# Mutating a minibinder against a LexA family protein

The target was a LexA family protein from Pseudanabaena sp. PCC 6802.

Target sequence: MTLIPLDIDFSALIRLPLYLCPVSAGLPSKADDYVERYIDVPRWFVEHPSNTFAVRVSGDSMIGAGLCDGDIVLVDSAIEPTHDKIVVALIDGEETIKRLYMHDGQVKLVPENPNYDPISIHPETDCTIQGAIVWMLRSYV

Starting binder: DKNIEFTFTVGDETFVYDKNGLYIVVDDEEPDIIALDSFSLETRRGIRAALGRAFSILYGIEFTSKHDVSITFEVKVR

Co-folded model of the target and the binder:
Amino acid sequence: MTLIPLDIDFSALIRLPLYLCPVSAGLPSKADDYVERYIDVPRWFVEHPSNTFAVRVSGDSMIGAGLCDGDIVLVDSAIEPTHDKIVVALIDGEETIKRLYMHDGQVKLVPENPNYDPISIHPETDCTIQGAIVWMLRSYV
Amino acid sequence: DKNIEFTFTVGDETFVYDKNGLYIVVDDEEPDIIALDSFSLETRRGIRAALGRAFSILYGIEFTSKHDVSITFEVKVR
């Protein structure tokens, strides 16, 4: 039995934008204007550096998936939004975090909290998926 | 700090992470170093998820991968 090292730089960091609020932009460029701050995370967290950003979780609609109000999540816009991924989407310009359901010709954004209803997505719905959530970061003190 | 060692599996591969770095457990005949990109996407995501758990234990900050991965994970202290 032999131990072979993997080529990972554990000391490398990457700076990601954390957007100010989940304010939806009716136009794509509005969300680009306001970064709350930048956060430094380990480089090895990130599959796609130029496509990854951070947002805060607002509310409790995803507590069943372990996402609580105030958590920071990393979002990767290069990941294809497929069934059962947790995504950040804009619905009528409003940002939301939900589980994507894409099955049997139906598209829904599904909360992970029974107190909330799924959002059905139809061809006329103003819905843009910004990316898939790949990490949750939570500080306890 | 203490000598903390993490052992985890992703698929059929076994890994060890400690203060010296991340290692794969192999039978001999391997190169001196293995690139992370030489693994499948599924394996790389499993590795990242396990490292996130290890970092959370080491630093007291939760880092949770949200990819759907299956890993086994063990912590050894001292």

All structures and outcomes here were computed, and none was confirmed by experiment.

## 1. T64N

The starting binder served as the first reference. Its T64, in the fourth strand, lay against target M136 and shared a backbone hydrogen bond with it. Asparagine here was predicted to be severely damaging.

The variant could not be placed on the target with confidence. Threonine's branched side chain suits an extended strand much better than asparagine does, so the mutation may have undermined the backbone pairing.

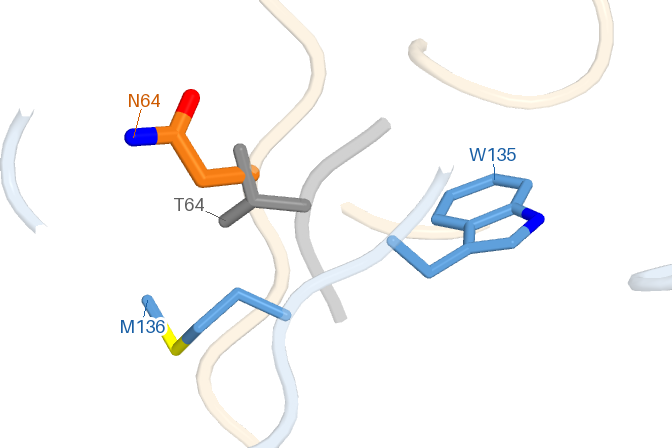
T64N beside target W135 and M136, with the old side chain gray, the new one orange and target residues blue. In every panel, a dashed line is a polar contact in that particular model; the discussion ignores those that don't recur across predictions.

## 2. T64Y+S65I

This variant changed both T64, the partner of target M136, and its neighbor S65, which rested on target W135. It came out behind in the prediction.

The new residues kept those contacts, but binder K66 lost its hold on target A65 and I133, and a salt bridge to target E47 passed from binder R45 to R44. The added bulk may have shifted this segment, though neither mutation can be blamed individually.

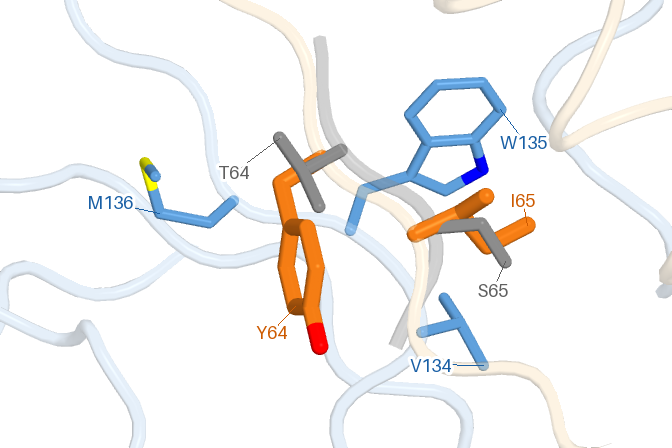
T64Y+S65I with target V134, W135 and M136.

## 3. R45H+K66L

In the binder's helix, R45 formed a salt bridge with target E47. Loop residue K66 lay along target I133 through M136 and hydrogen-bonded to the backbones of target A65 and V134. Replacing both was predicted to be tolerated, with no gain on the reference.

H45 made no lasting contact, and binder R44 took over the salt bridge. L66 stayed against target I133 and V134, keeping the backbone bond to the latter. The mutations could each have been neutral, or their effects could have cancelled.

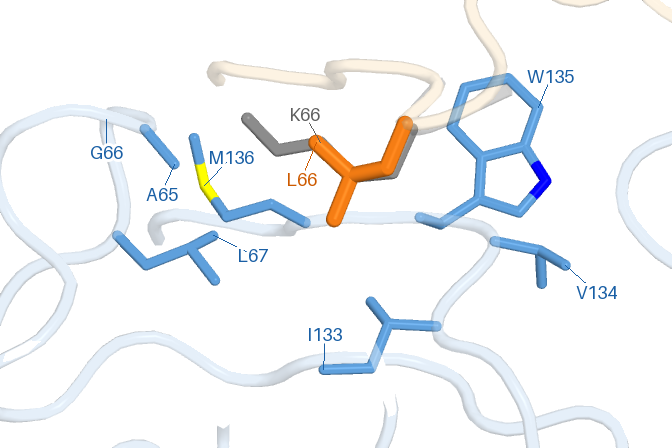
K66L among target A65, G66, L67 and I133 through M136.

## 4. D28S

D28, in a binder loop, only grazed target T2. Serine was predicted to be harmless, and the reference stayed unchanged.

S28 was just as marginal, although binder H67 gained a hydrogen bond to target E47. The negative charge at position 28 apparently contributed little.

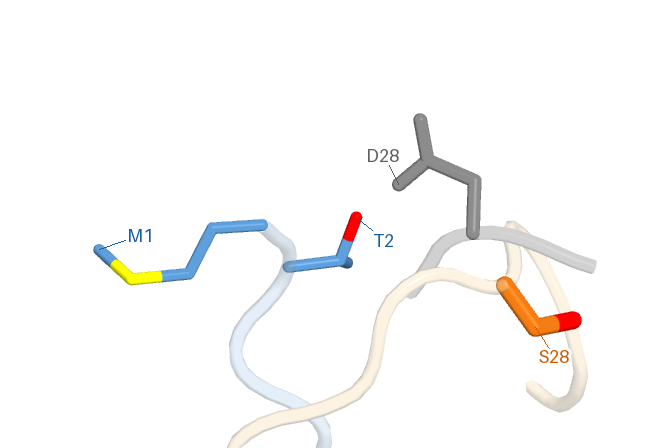
D28S near target M1 and T2.

## 5. P31A+K66L

Binder P31, a loop residue skimming target I4, became alanine, while leucine again replaced the lysine lying along target I133 through M136. The pair came out ahead in the prediction and became the reference.

A31 remained peripheral, and binder E30 lost contact with target I4. L66 gave up the hydrogen bond to target A65 but sat against I133, V134 and W135, still paired with the V134 backbone. Leucine plausibly suited this nonpolar patch, although this variant could not divide the credit.

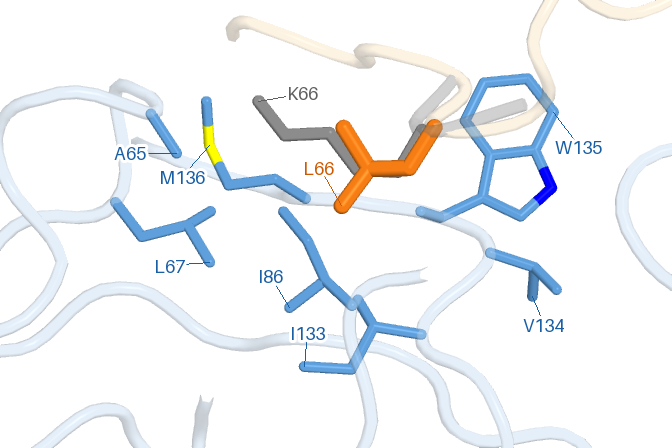
K66L with target A65, L67, I86 and I133 through M136.

## 6. D28H+L51R

Binder D28 lay at the fringe of target T2 and I4, whereas L51, in the helix, pressed against target F10 and W44. Histidine and arginine in their places were predicted to be very harmful.

No reliable arrangement of the complex emerged. L51R is the likelier cause, since burying a charge in a hydrophobic contact is usually costly, but it was not tested alone.

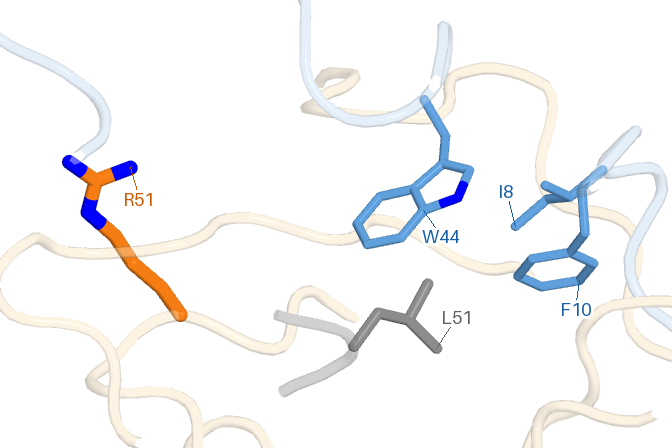
L51R laid onto the reference's pose, with target I8, F10 and W44.

## 7. L66K

Binder L66, resting on target I133, V134 and W135, was changed back to lysine while A31 stayed. The reversal was predicted to be damaging.

Lysine touched the same residues and recovered its hydrogen bond to the target A65 backbone, yet that did not compensate. This isolated a benefit of leucine, at least alongside A31, probably because it is easier to shield from water than a charged side chain.

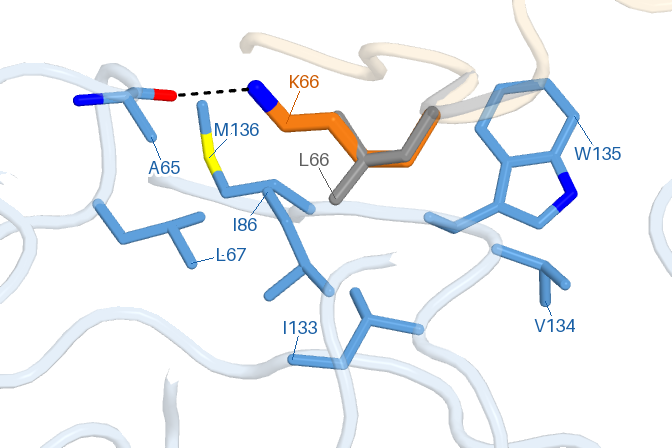
L66K beside target A65, L67, I86 and I133 through M136.

## 8. I33T

In a binder loop, I33 leaned on target P5 and D7. With threonine there, the variant came out level in the prediction and was not adopted.

T33 only brushed target I4, P5 and D7, while binder A31 settled against I4. The isoleucine's packing seemed dispensable.

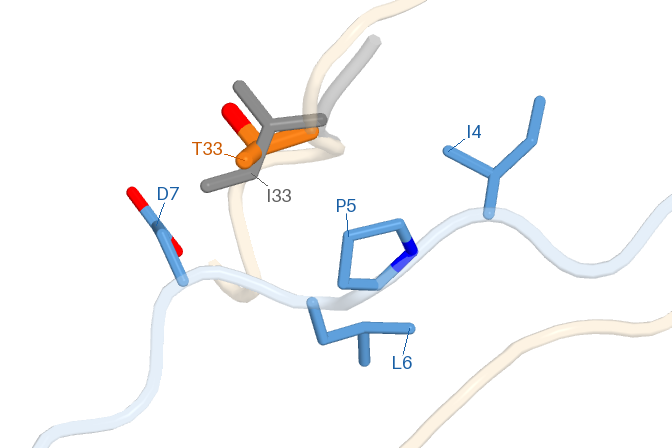
I33T alongside target I4, P5, L6 and D7.

## 9. F39H

Binder F39 reached from a loop to target L6. Swapping it for histidine was predicted to be harmful.

H39 scarcely reached that leucine, and a new hydrogen bond from binder H67 to target E47 did not make up the difference. Binder F15, L22 and I24 also surrounded target L6, so a smaller, more polar ring probably weakened a hydrophobic cluster.

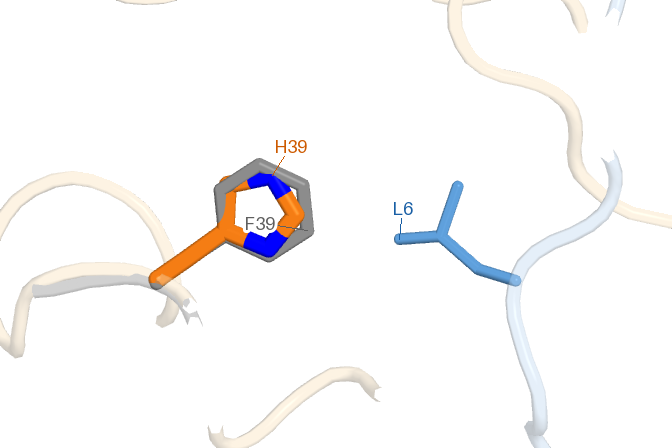
F39H next to target L6.

## 10. Y23W+L51F

Two binder side chains grew: Y23, which covered target L3, I4 and P5 from the third strand, and L51, which met target F10 and W44. In the prediction, this variant fell behind the reference.

W23 kept the same partners. F51 added target F45, and the helix made other new contacts, but binder F55 lost both target F10 and W44. The larger residue at 51 may have displaced F55, though a cost from W23 cannot be excluded.

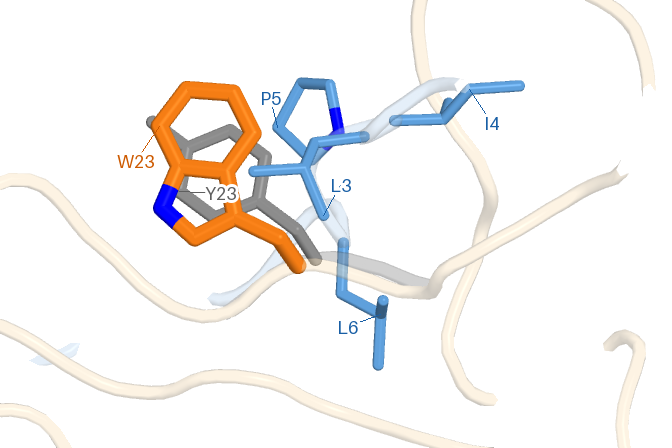
Y23W with target L3, I4, P5 and L6.

## 11. L36F

L36, in a binder loop, rested against target I8. Phenylalanine was predicted to be advantageous, and it joined A31 and L66 in the new reference.

F36 kept the contact with target I8 and added a hydrogen bond from its backbone to target D7. Elsewhere, binder H67 bonded to target E47. The broader ring may have seated the loop more snugly against the target.

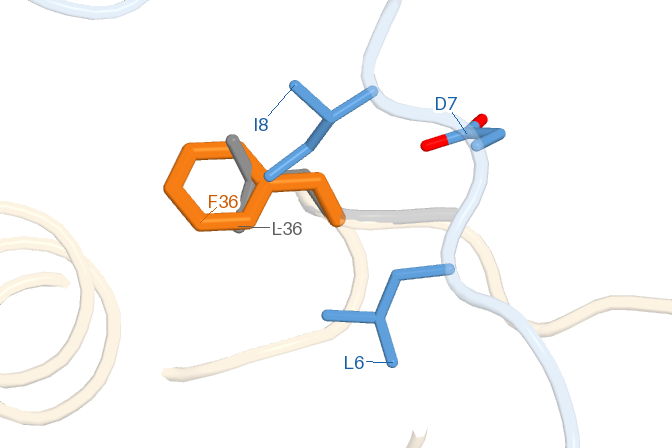
L36F beside target L6, D7 and I8.

## 12. Y17F+I33T

Y17, in the binder's second strand, touched target F10, and binder I33 now spanned target P5, L6 and D7. Mutating both was predicted to be tolerated, leaving the reference in place.

F17 still met target F10, while T33 kept only a light touch on I4 and P5. Packing against target M136 passed from binder L66 to T64. The preserved aromatic contact may explain why so little changed.

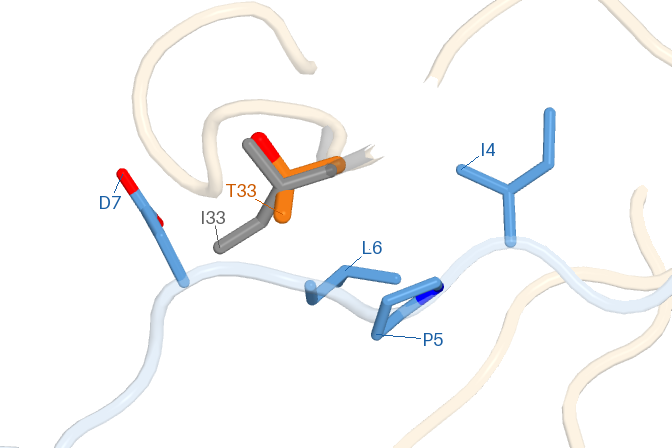
I33T near target I4 through D7.

## 13. Y17F

On its own, Y17F removed just the hydroxyl from the binder ring facing target F10. The prediction put it level with the reference.

The ring held its contact, and target M136 again traded binder L66 for T64. The hydroxyl therefore appeared unnecessary.

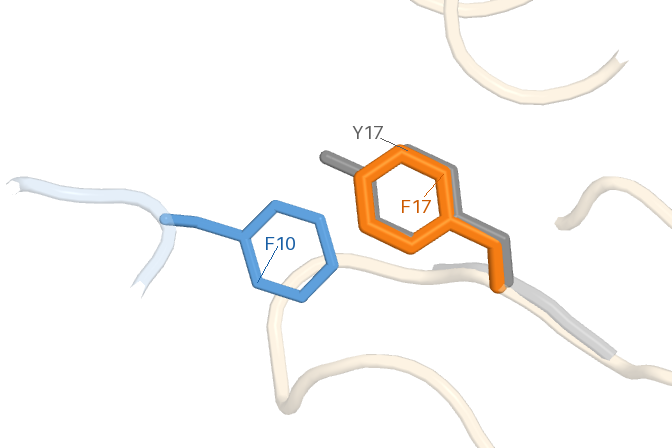
Y17F facing target F10.

## 14. D1S+Y17F

The same change opposite target F10 was combined with serine at binder D1, which had no stable contact with the target. Together they were predicted to be harmless, and neither was kept.

S1 stayed free of the interface, F17 remained on target F10, and binder I34 picked up target L6. The terminal side chain probably had little influence.

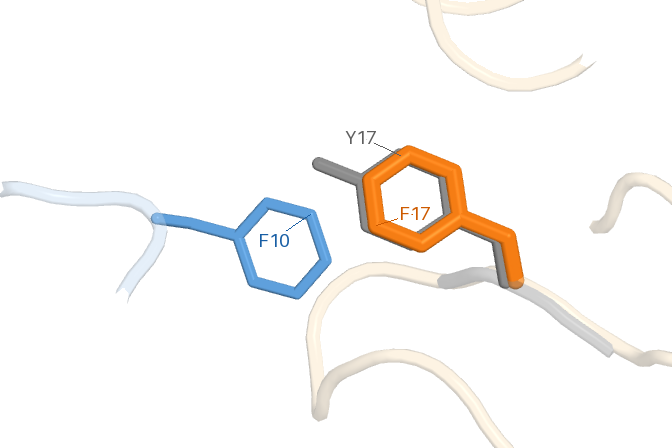
Y17F with target F10.

## 15. I33T

Threonine alone again replaced binder I33, which touched target P5, L6 and D7, this time with F36 present. It was predicted to be tolerated.

T33 made only glancing contact with target I4 and P5, while binder A31 gained target I4 and binder F55 gained target P42. Such small adjustments may have offset the lost packing.

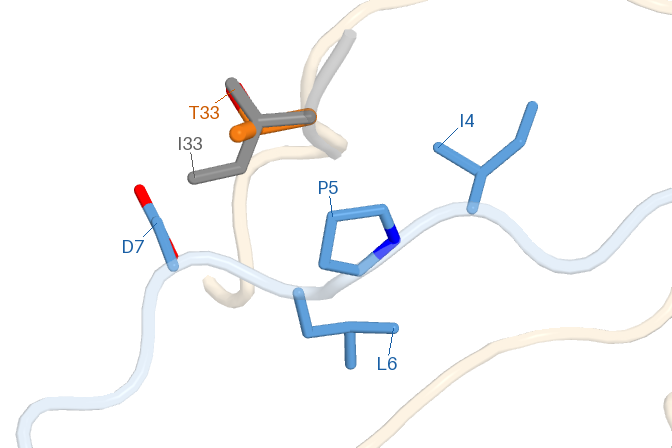
I33T beside target I4, P5, L6 and D7.

## 16. F55L

From the binder's helix, F55 contacted target F10 and W44. Leucine came out about even in the prediction and was not carried forward.

L55 kept W44 but no longer reached F10. Among other shifts, binder E62 exchanged its salt bridge with target R138 for simple packing, and binder F63 lost target W135. A smaller hydrophobic residue seemed sufficient at 55, perhaps because it still covered W44.

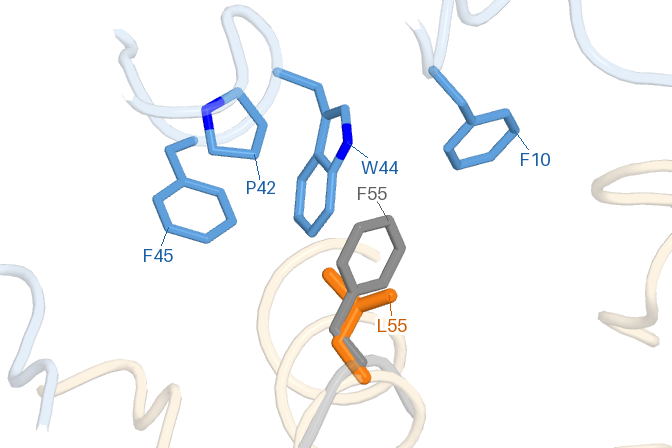
F55L among target F10, P42, W44 and F45.

## 17. I33T+V75E

Binder I33, lying on target P5, L6 and D7, was mutated together with V75, a fifth-strand residue without a consistent target contact. The combination was predicted to be harmless but no better.

T33 again loosened its contact, E75 found no partner, and binder T64 replaced L66 against target M136. The new charge was presumably accepted because it lay outside the interface.

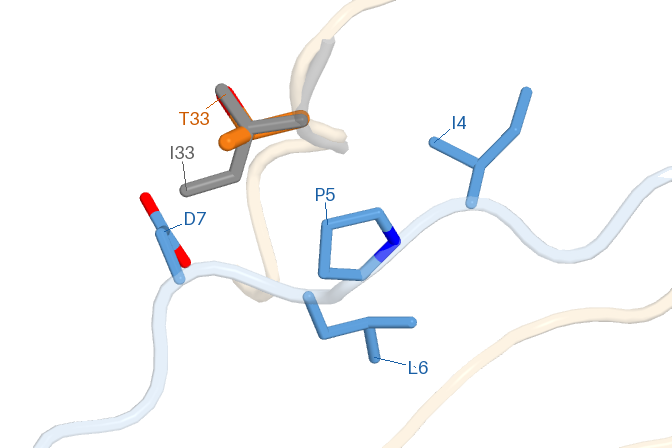
I33T with target I4 through D7.

## 18. V25I

V25, in the binder's third strand, sat against target M1 and L3. Isoleucine came out neither ahead nor behind in the prediction.

I25 touched the same residues, and binder R48 added packing against target E47. Valine and isoleucine are both branched, nonpolar strand formers, which likely made them interchangeable here.

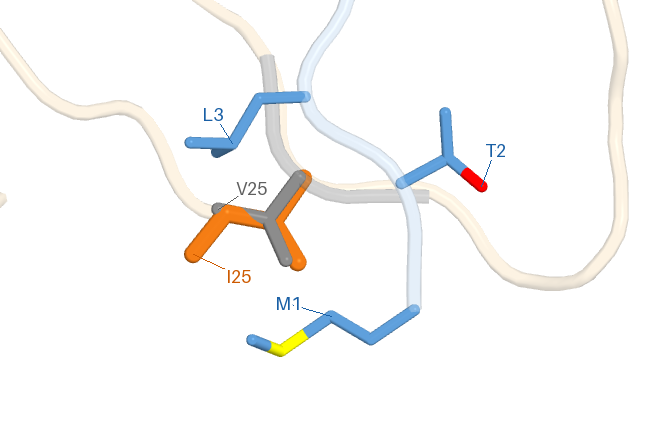
V25I next to target M1, T2 and L3.

## 19. S70D

S70 occupied a binder loop with no persistent target contact. Aspartate was predicted to be tolerated, and the reference stood.

D70 did not engage the target either, which probably explains the indifference. Elsewhere, binder I34 gained contact with target L6.

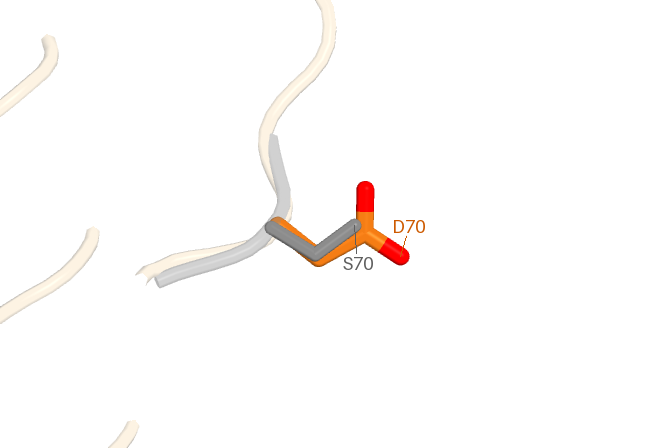
S70D, with no target residue close enough to draw.

## The final design

The best design carried P31A+L36F+K66L. It came out far ahead of the starting binder in the prediction, with a confidently modelled interface.

Final binder: DKNIEFTFTVGDETFVYDKNGLYIVVDDEEADIIAFDSFSLETRRGIRAALGRAFSILYGIEFTSLHDVSITFEVKVR

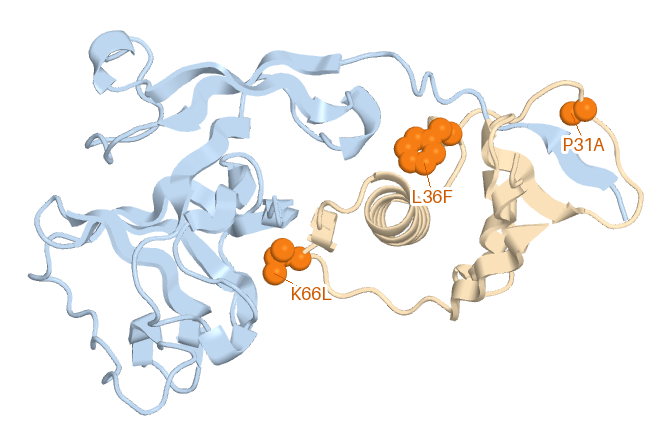
The final complex, with the target pale blue, the binder pale orange and the side chains changed by P31A+L36F+K66L as orange spheres.

## What this target wants from a binder

The predictions favored backbone pairing along two stretches of the target. Binder L22, I24, V26 and I34 paired with the segment from target T2 to D7, while binder E62, T64 and L66 paired with target R138, M136 and V134. Threonine was the preferred residue tried at 64.

Around these pairings, the predictions favored nonpolar side chains: leucine at binder 66 against target I133 through M136, phenylalanine at 36 against target I8, and phenylalanine at 39 against target L6. Binder L51 and F55 covered target F10 and W44, with leucine also acceptable at 55. Binder R45 and R48 supplied positive charges opposite target E47, though their value was never isolated. Binder positions 1, 17, 25, 28, 33, 70 and 75 each accepted a substitution without benefit.

The predictions argued against asparagine at binder 64, histidine at 39 and lysine at 66. With less certainty, since these mutations came in pairs, they also disfavored extra bulk at 64 and 65, and a charge or a larger ring at 51.